Minibinder mutations against a Streptomyces HEAT repeat protein

The target was a HEAT repeat domain-containing protein from Streptomyces.

Target sequence: MRAVERLVTIALSDESHPVRESALHATCAAATHHELPYRVVEPLAVAADDFEPVLLDYVLGILAATHDPAALPVVERFLRHPHPEVRRVAAEEVRELRRSRESARPTAGGSPDVRRICSA

Starting minibinder: SEEEKLKEIAEIAKMIFEEVIEKIKKYKGKDKKELKKLIKLVKKLIKLFEVLIKLSKKYIKKGYEFFKESLEFAKEALEIMKKILKKLEALN

Here is the predicted structure of the unmutated complex.
């Protein structure tokens, strides 16, 4: 958890775009690997409106990777974002979050639409 | 400083890589849900290390010699993960 907290801090810092993007990229990998608690990535949700579109795509993917219902209303706000790429990513992540919330079943025979993409 | 934060990112990426390799070694080959998660995770790590290679080369040119070790690790990790990805996708 401490390592991911450092990555989130770097992503929110005044560092150059490539360093912040790398931090978000690593956070996305960690979220995929560990299923992080929402509280660890919540600072990204709080600051979501301050990210440029390319970085915002990573943030939406990170929030959805928690599979926490608290992520859903945050990601839903971006379904109407002015940037079409952000709208597309938000739609994908909303579908994933809604599927996770409604279905606790393992993916035993289902073919869920697995489009959880950290927008790397 | 920017180079210190990039060093932290590289160290965390190495830790994640090592943990994922151990998870893949333990994979028994029967759980299709786990297989798909492993494939997704390896693809994300490949992209991360590709970016870290590019940034490490940039900072080596700026005189930050400690990124030479990070660069060599990232190149090795990338080759390993590409081979692993091919094997995992063949099982899917």
């Amino acid at each position: 958890m401490r390592a991911v907290e450092r990555l989130v801090t770097i992503a929110l810092s005044d560092e150059s775009h490539p360093v912040r993007e790398s931090a978000l990229h690593a956070t996305c990998a960690a979220a995929t690997h560990h299923e992080l608690p929402y509280r660890v990535v919540e600072p990204l949700a709080v600051a979501a409106d301050d990210f440029e579109p390319v970085l915002l795509d990573y943030v939406l993917g990170i929030l959805a990777a928690t599979h926490d219902p608290a992520a859903l209303p945050v990601v839903e706000r971006f379904l109407r974002h002015p940037h079409p790429e952000v709208r597309r990513v938000a739609a994908e992540e909303v579908r994933e979050l809604r599927r996770s919330r409604e279905s606790a079943r393992p993916t035993a025979g289902g073919s869920p639409d697995v489009r959880r993409i950290c927008s790397a | 400083s920017e180079e210190e934060k990039l060093k932290e990112i590289a160290e965390i990426a190495k830790m994640i890589f090592e943990e994922v390799i151990e998870k893949i070694k333990k994979y028994k080959g029967k759980d299709k849900k786990e297989l798909k998660k492993l494939i997704k995770l390896v693809k994300k790590l490949i992209k991360l290390f590709e970016v870290l290679i590019k940034l490490s080369k940039k900072y080596i040119k700026k005189g930050y010699e400690f990124f030479k070790e990070s660069l060599e690790f990232a190149k090795e990790a990338l080759e390993i993960m590409k081979k692993i990805l091919k094997k995992l996708e063949a099982l899917n």

All structures and binding outcomes here were computed predictions, with no affinity measurements behind them.

Round 1 introduced I9→L and S70→A into the starting design, the initial reference, and predicted binding was far weaker. In the binder's first helix, I9 had rested against target I10, S22 and A23, while S70, in the third helix, had no stable partner. The mutant could not be placed reliably on the target. Leucine's different branching may have spoiled the fit, though the two mutations were not separated.

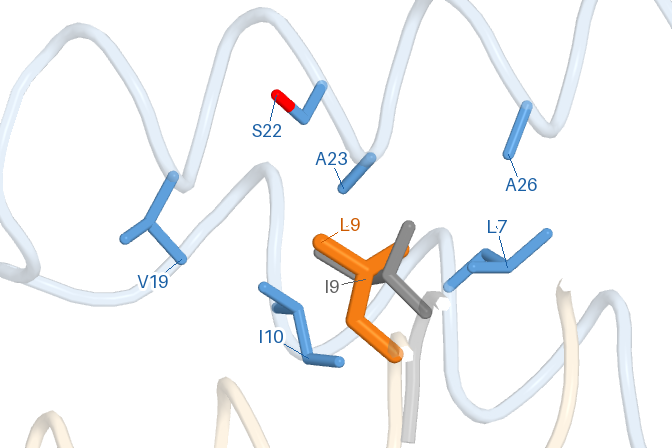
I9→L near target I10, S22 and A23, with the old side chain gray, the new one orange and target residues blue. In every panel, a dashed line is a polar contact in that particular model; the text counts only contacts that most of the models share.

In round 2, K40→N and K47→E in the second helix left predicted binding about the same. Binder K40 had only grazed target T32 and R116, and N40 formed a hydrogen bond to target S119. E47 gave up most of the lysine's contact with target H25. Neither mutation was kept.

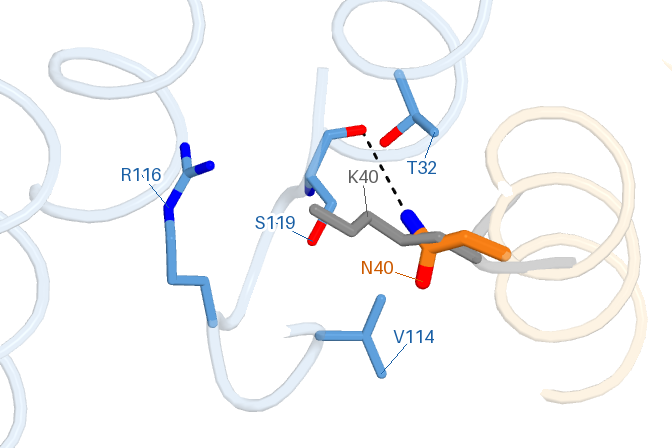
K40→N with target T32, R116 and S119.

Round 3 combined L6→V and F67→M, and the calculation favored the pair, making it the new reference. Binder L6 had lacked a steady contact, whereas the shorter valine met target V19. Position 67 stayed clear of the target before and after. The new hydrophobic contact was a plausible source of the gain, but an indirect effect of M67 could not be excluded.

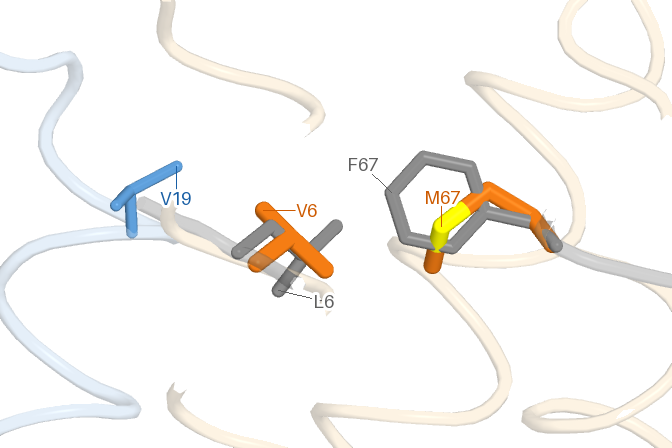
L6→V and F67→M, shown with target V19.

L41→H, in round 4, was strongly disfavored by the calculation. The leucine, in the second helix, had lain against target A29, T32 and H33. Histidine hydrogen-bonded to the T32 backbone but lost A29, and binder K44 and L55 lost contacts too. A polar ring was apparently a poor substitute for aliphatic packing here, even with the added bond.

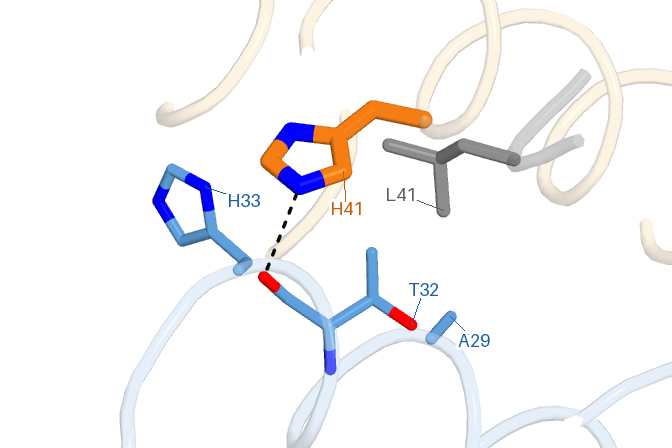
L41→H beside target A29, T32 and H33.

Round 5 brought E19→N and K47→L, and predicted binding was weaker. From the first helix, binder E19 had hydrogen-bonded to target H33 and H34. The shorter, neutral asparagine still touched H33 but made neither bond, while L47 retained the contact with target H25. The lost bonds may have contributed, and the reference stood.

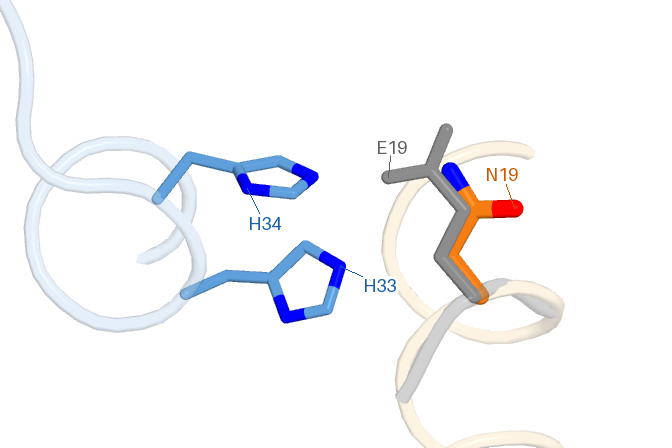
E19→N with target H33 and H34.

With E8→Y and L55→F in round 6, the calculation disfavored the design. Binder Y8 traded a salt bridge with target R6 for contacts with A3, R6 and L7 and a hydrogen bond to the A3 backbone. F55 added target S22 to the leucine's partners, P18 and V19. Binder I9 and I12 both lost target L7, however, so the rings may have gained their contacts at the expense of existing packing.

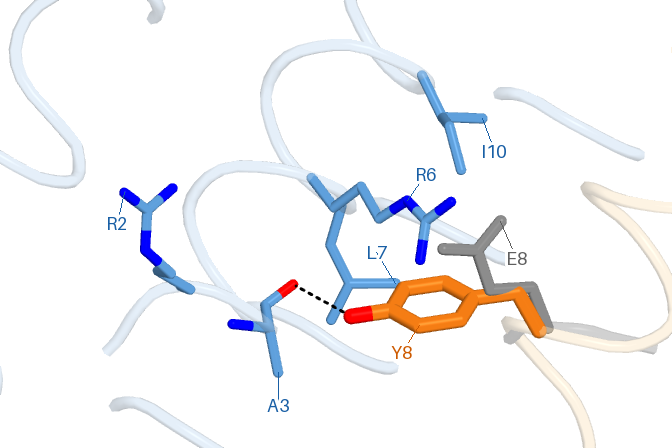
E8→Y near target A3, R6 and L7.

Round 7 tested K37→Y alone and gave weaker predicted binding. The lysine, in the second helix, had only brushed target T32. Tyrosine settled against it and hydrogen-bonded to the backbone of T32 and H33, but the binder shifted and its L41 lost target A29. That displacement may have outweighed the new bonds.

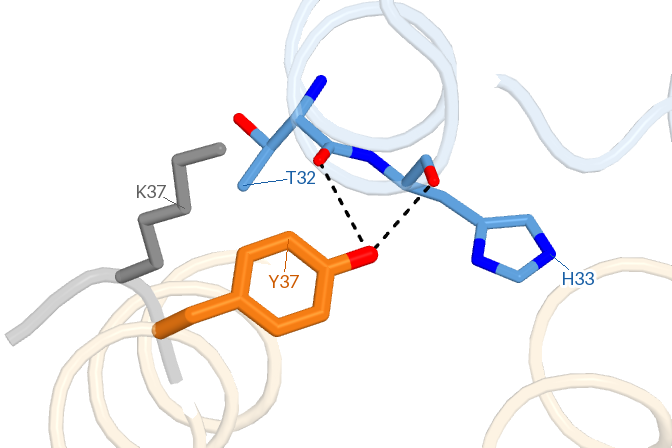
K37→Y beside target T32 and H33.

E2→D and E19→I, paired in round 8, made predicted binding much weaker, and no dependable binding arrangement emerged. Binder E2 had hydrogen-bonded to target S16, and E19 to target H33 and H34. Aspartate has less reach and an isoleucine side chain cannot hydrogen-bond, so polar anchors at both ends of the contact along the first helix may have been compromised together.

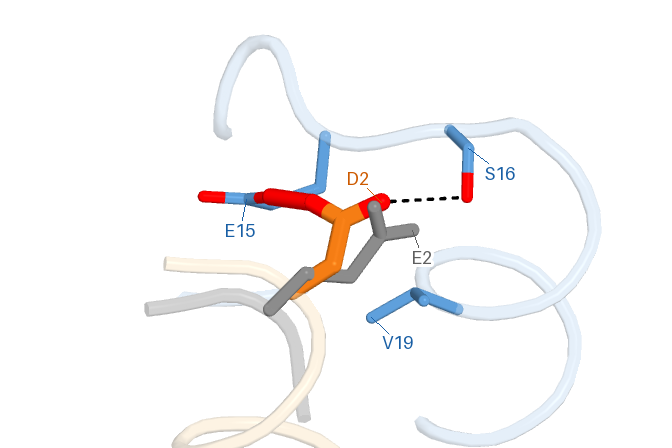
E2→D with target E15, S16 and V19.

Round 9 made L48→F and V51→F in the second helix, a pair disfavored by the calculation. Binder F48 kept the leucine's contacts with target H25 and A26, and F51 spread from target S22 to P18, E21 and H25. Meanwhile binder I9 lost target L7 and binder L41 lost target A29. The rings perhaps kept the helices from seating closely.

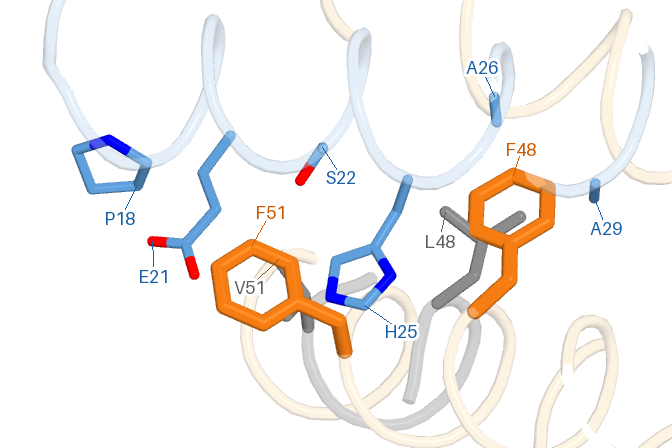
L48→F and V51→F among target P18, E21, S22, H25 and A26.

In round 10, E19→R and L52→M produced no clear change in predicted binding and were not kept. Binder R19 lay against target H33 without the glutamate's hydrogen bonds, and M52, like the leucine, scarcely reached target S22. Binder I9, I16 and V51 gained contacts while E2 and V6 lost some. The bonds from E19 thus seemed dispensable in this combination.

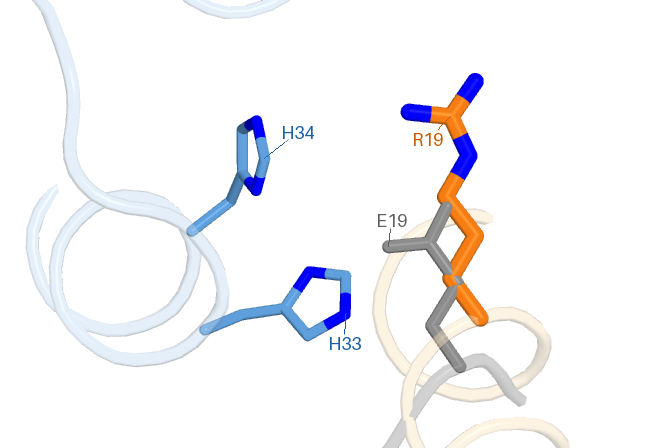
E19→R with target H33 and H34.

Round 11 paired K40→N with L48→V, and the calculation had no real preference, so the reference stayed. Binder N40 touched target R115, where the lysine had no steady partner. V48 held target H25 but lost A26, and binder K44 picked up target A29. A smaller side chain at 48 appeared tolerable.

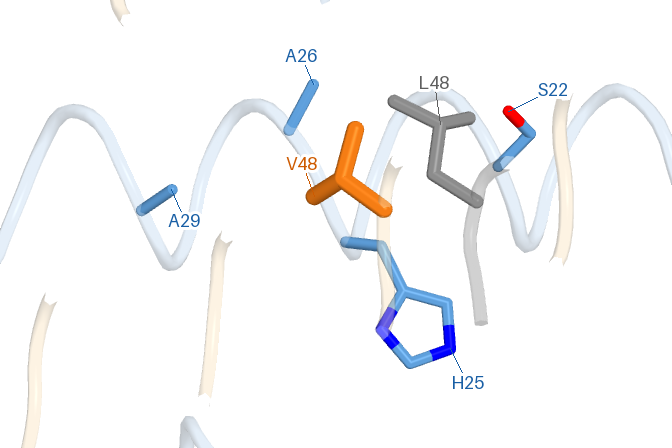
L48→V near target H25, A26 and A29.

For L48→V with V51→T in round 12, predicted binding was stronger, and both entered the reference. Binder V48 again touched only target H25, and K44 again gained target A29. T51 kept the valine's contact with target S22, and binder E2 added packing against target S16. The contrast with round 11 hinted that threonine, similar to valine in shape but polar, suited this spot, although it showed no new hydrogen bond and was never tested alone.

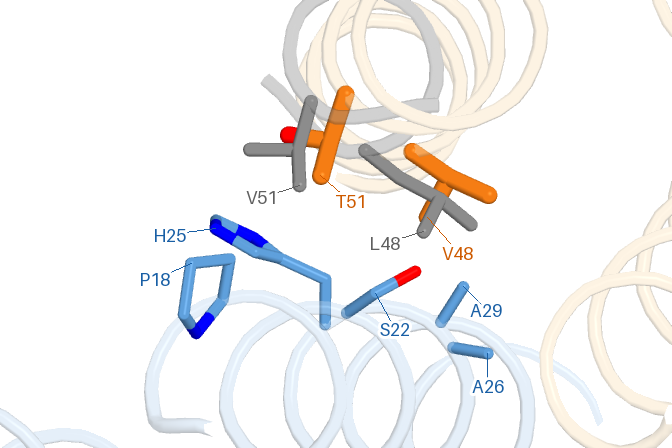
L48→V and V51→T with target S22, H25, A26 and A29.

Round 13, V20→A with V48→F, was disfavored by the calculation. Alanine lost most of binder V20's contact with target H33. F48 made a backbone hydrogen bond with target H25 and reached C28, A29 and T32, while the binder shifted and its E2 lost contacts with target E15 and the S16 backbone. As in round 9, bulk at 48 was a possible but unseparated cause.

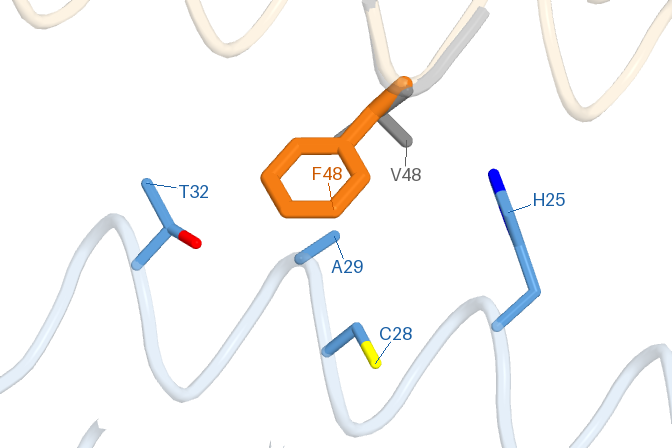
V48→F with target H25, C28, A29 and T32, the old binder overlaid on the new pose.

V20→Y and K23→M followed in round 14, and predicted binding fell sharply. Despite its size, binder Y20 made less contact with target H33 than valine had. M23 still touched H33 but lacked the amino group for lysine's hydrogen bond to its backbone. Both mutations eroded contact with the same histidine, which may explain the large loss.

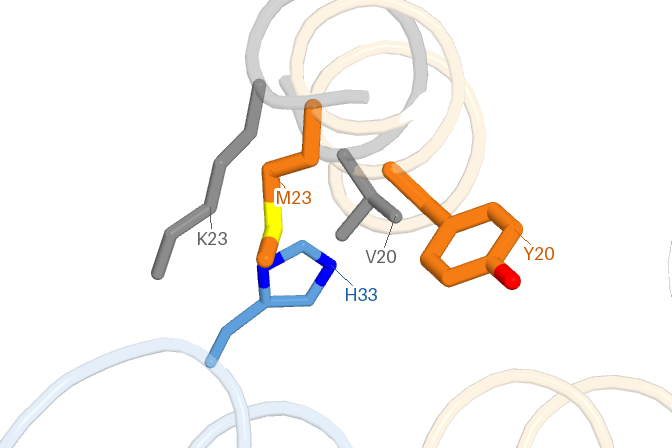
K23→M and V20→Y around target H33.

Round 15 reversed a charge with E8→R, and the calculation disfavored it. The salt bridge from binder E8 to target R6 disappeared, and arginine found no lasting partner. The binder moved, its K5 pairing with target D14 and its E2 losing target E15. Repulsion between the two arginines was a reasonable explanation.

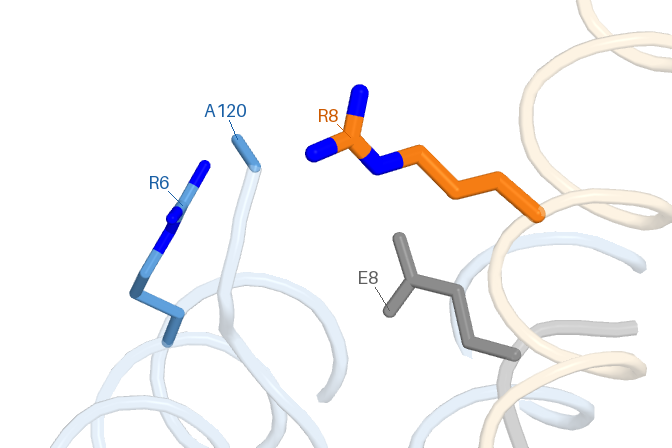
E8→R with target R6 and A120, the old binder overlaid on the new pose.

In round 16, E8→D and E19→L gave far weaker predicted binding. Binder D8 preserved the salt bridge to target R6 but not the glutamate's packing. L19 touched target H33 without bonding to it or H34, and binder V20 lost H33. Together with round 8, this suggested that position 19 preferred a polar side chain, though D8 may have shared the cost.

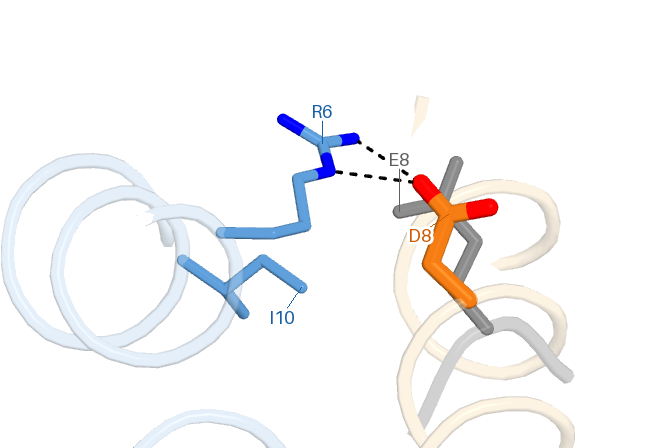
E8→D near target R6 and I10.

Round 17 isolated E2→D, which was disfavored by the calculation. Binder D2 kept a hydrogen bond to target S16 and gained a backbone one with E15, whose negative charge remained close. It lost the bond to the S16 backbone and the packing against both residues. Glutamate's extra methylene probably gave it a better reach along this target loop.

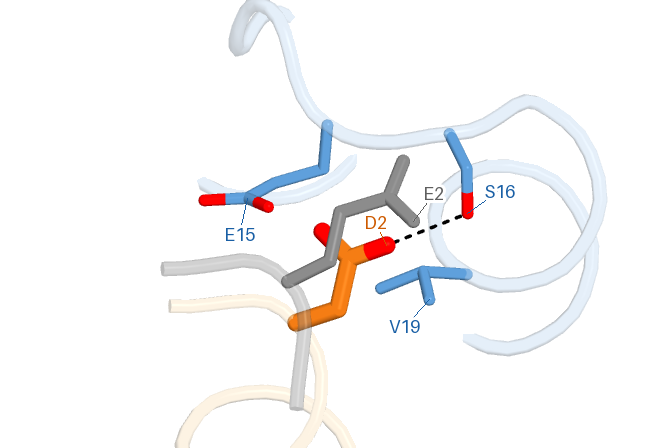
E2→D beside target E15, S16 and V19.

With L55→N in round 18, predicted binding was stronger, and the mutant became the reference. The leucine, in the second helix, had touched target P18 and V19. Asparagine instead hydrogen-bonded to target E21 and the backbone of target V54 as the binder shifted. Binder K5 formed a salt bridge with target D14, V6 reached target P18, and E2 left the like-charged target E15. Round 15 had shown similar changes at K5 and E2 without a benefit, so the amide's bonds seemed the likelier explanation.

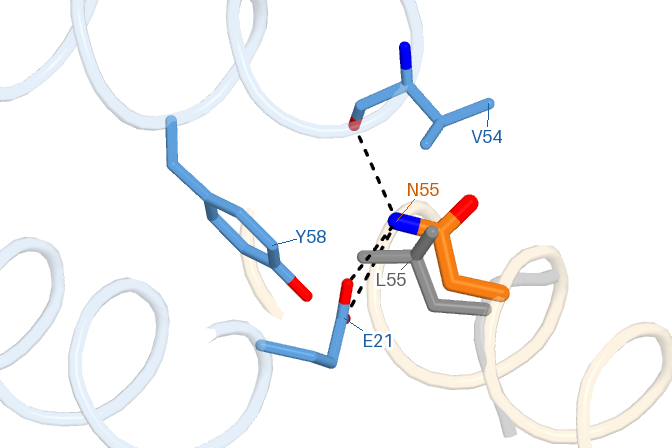
L55→N with target E21, V54 and Y58, the old binder overlaid on the new pose.

Round 19 applied E2→Q and K5→I, and predicted binding was weaker. Binder Q2 retained the hydrogen bond to target S16. I5 touched target I10 and V19 but could not replace the lysine's salt bridge to D14, and binder V6, A13 and V48 lost contacts. The missing charge pair may have mattered, although neither mutation was tested alone.

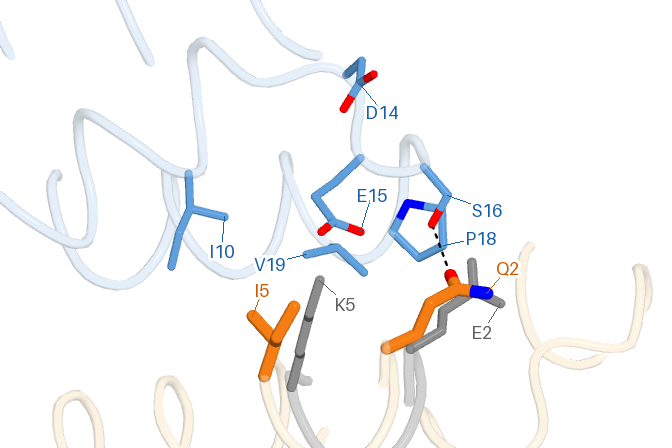
E2→Q and K5→I near target I10, D14, S16 and V19.

The best design was the round 18 reference, carrying L6→V, L48→V, V51→T, L55→N and F67→M. Its predicted binding was far stronger than that of the starting design, and its interface was modelled with confidence.

Final sequence: SEEEKVKEIAEIAKMIFEEVIEKIKKYKGKDKKELKKLIKLVKKLIKVFETLIKNSKKYIKKGYEFMKESLEFAKEALEIMKKILKKLEALN

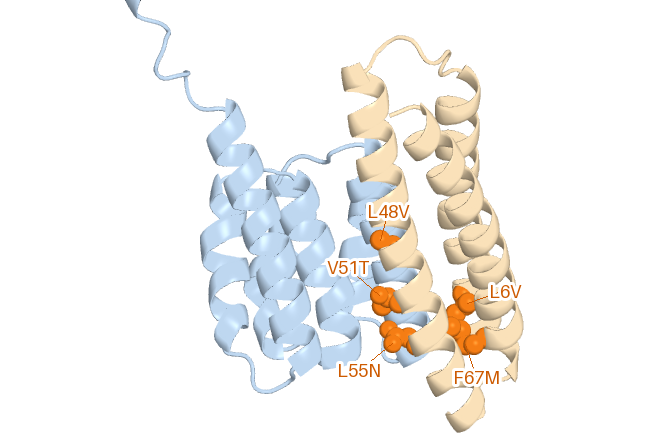
The final complex, with the target pale blue, the binder pale orange and side chains that differ from the start as orange spheres.

Overall, the predictions favored compact hydrophobic side chains along the target's helices. In the final model, binder V6 met target P18 and V19, I9 met L7, I10, S22 and A23, and I16 met A29, A30 and H33. Binder V20 lay against target H33, L41 against T32, and V48 against H25 and C28. The shift had also brought binder T51 against target Y58, and Y59, Y64, F66 and M67 around target P18.

Around this packing, the predictions favored polar groups with suitable reach: binder E2 for target S16, K5 for D14, a long polar residue at 19 near H33 and H34, and N55 for E21 and the V54 backbone. The asparagine was the only gain traced to a single mutation. Binder K40, K47 and K54 formed modelled salt bridges with target E96, E92 and D57, but these pairings were not tested by mutation.

The calculation disfavored histidine at binder position 41, tyrosine at 37, arginine at 8 and aspartate at 2. It also disfavored every combination that placed an aliphatic residue at 19 or an aromatic ring at 8, 20, 48, 51 or 55. Extra contacts from a large side chain generally failed to improve predicted binding when existing contacts were lost elsewhere.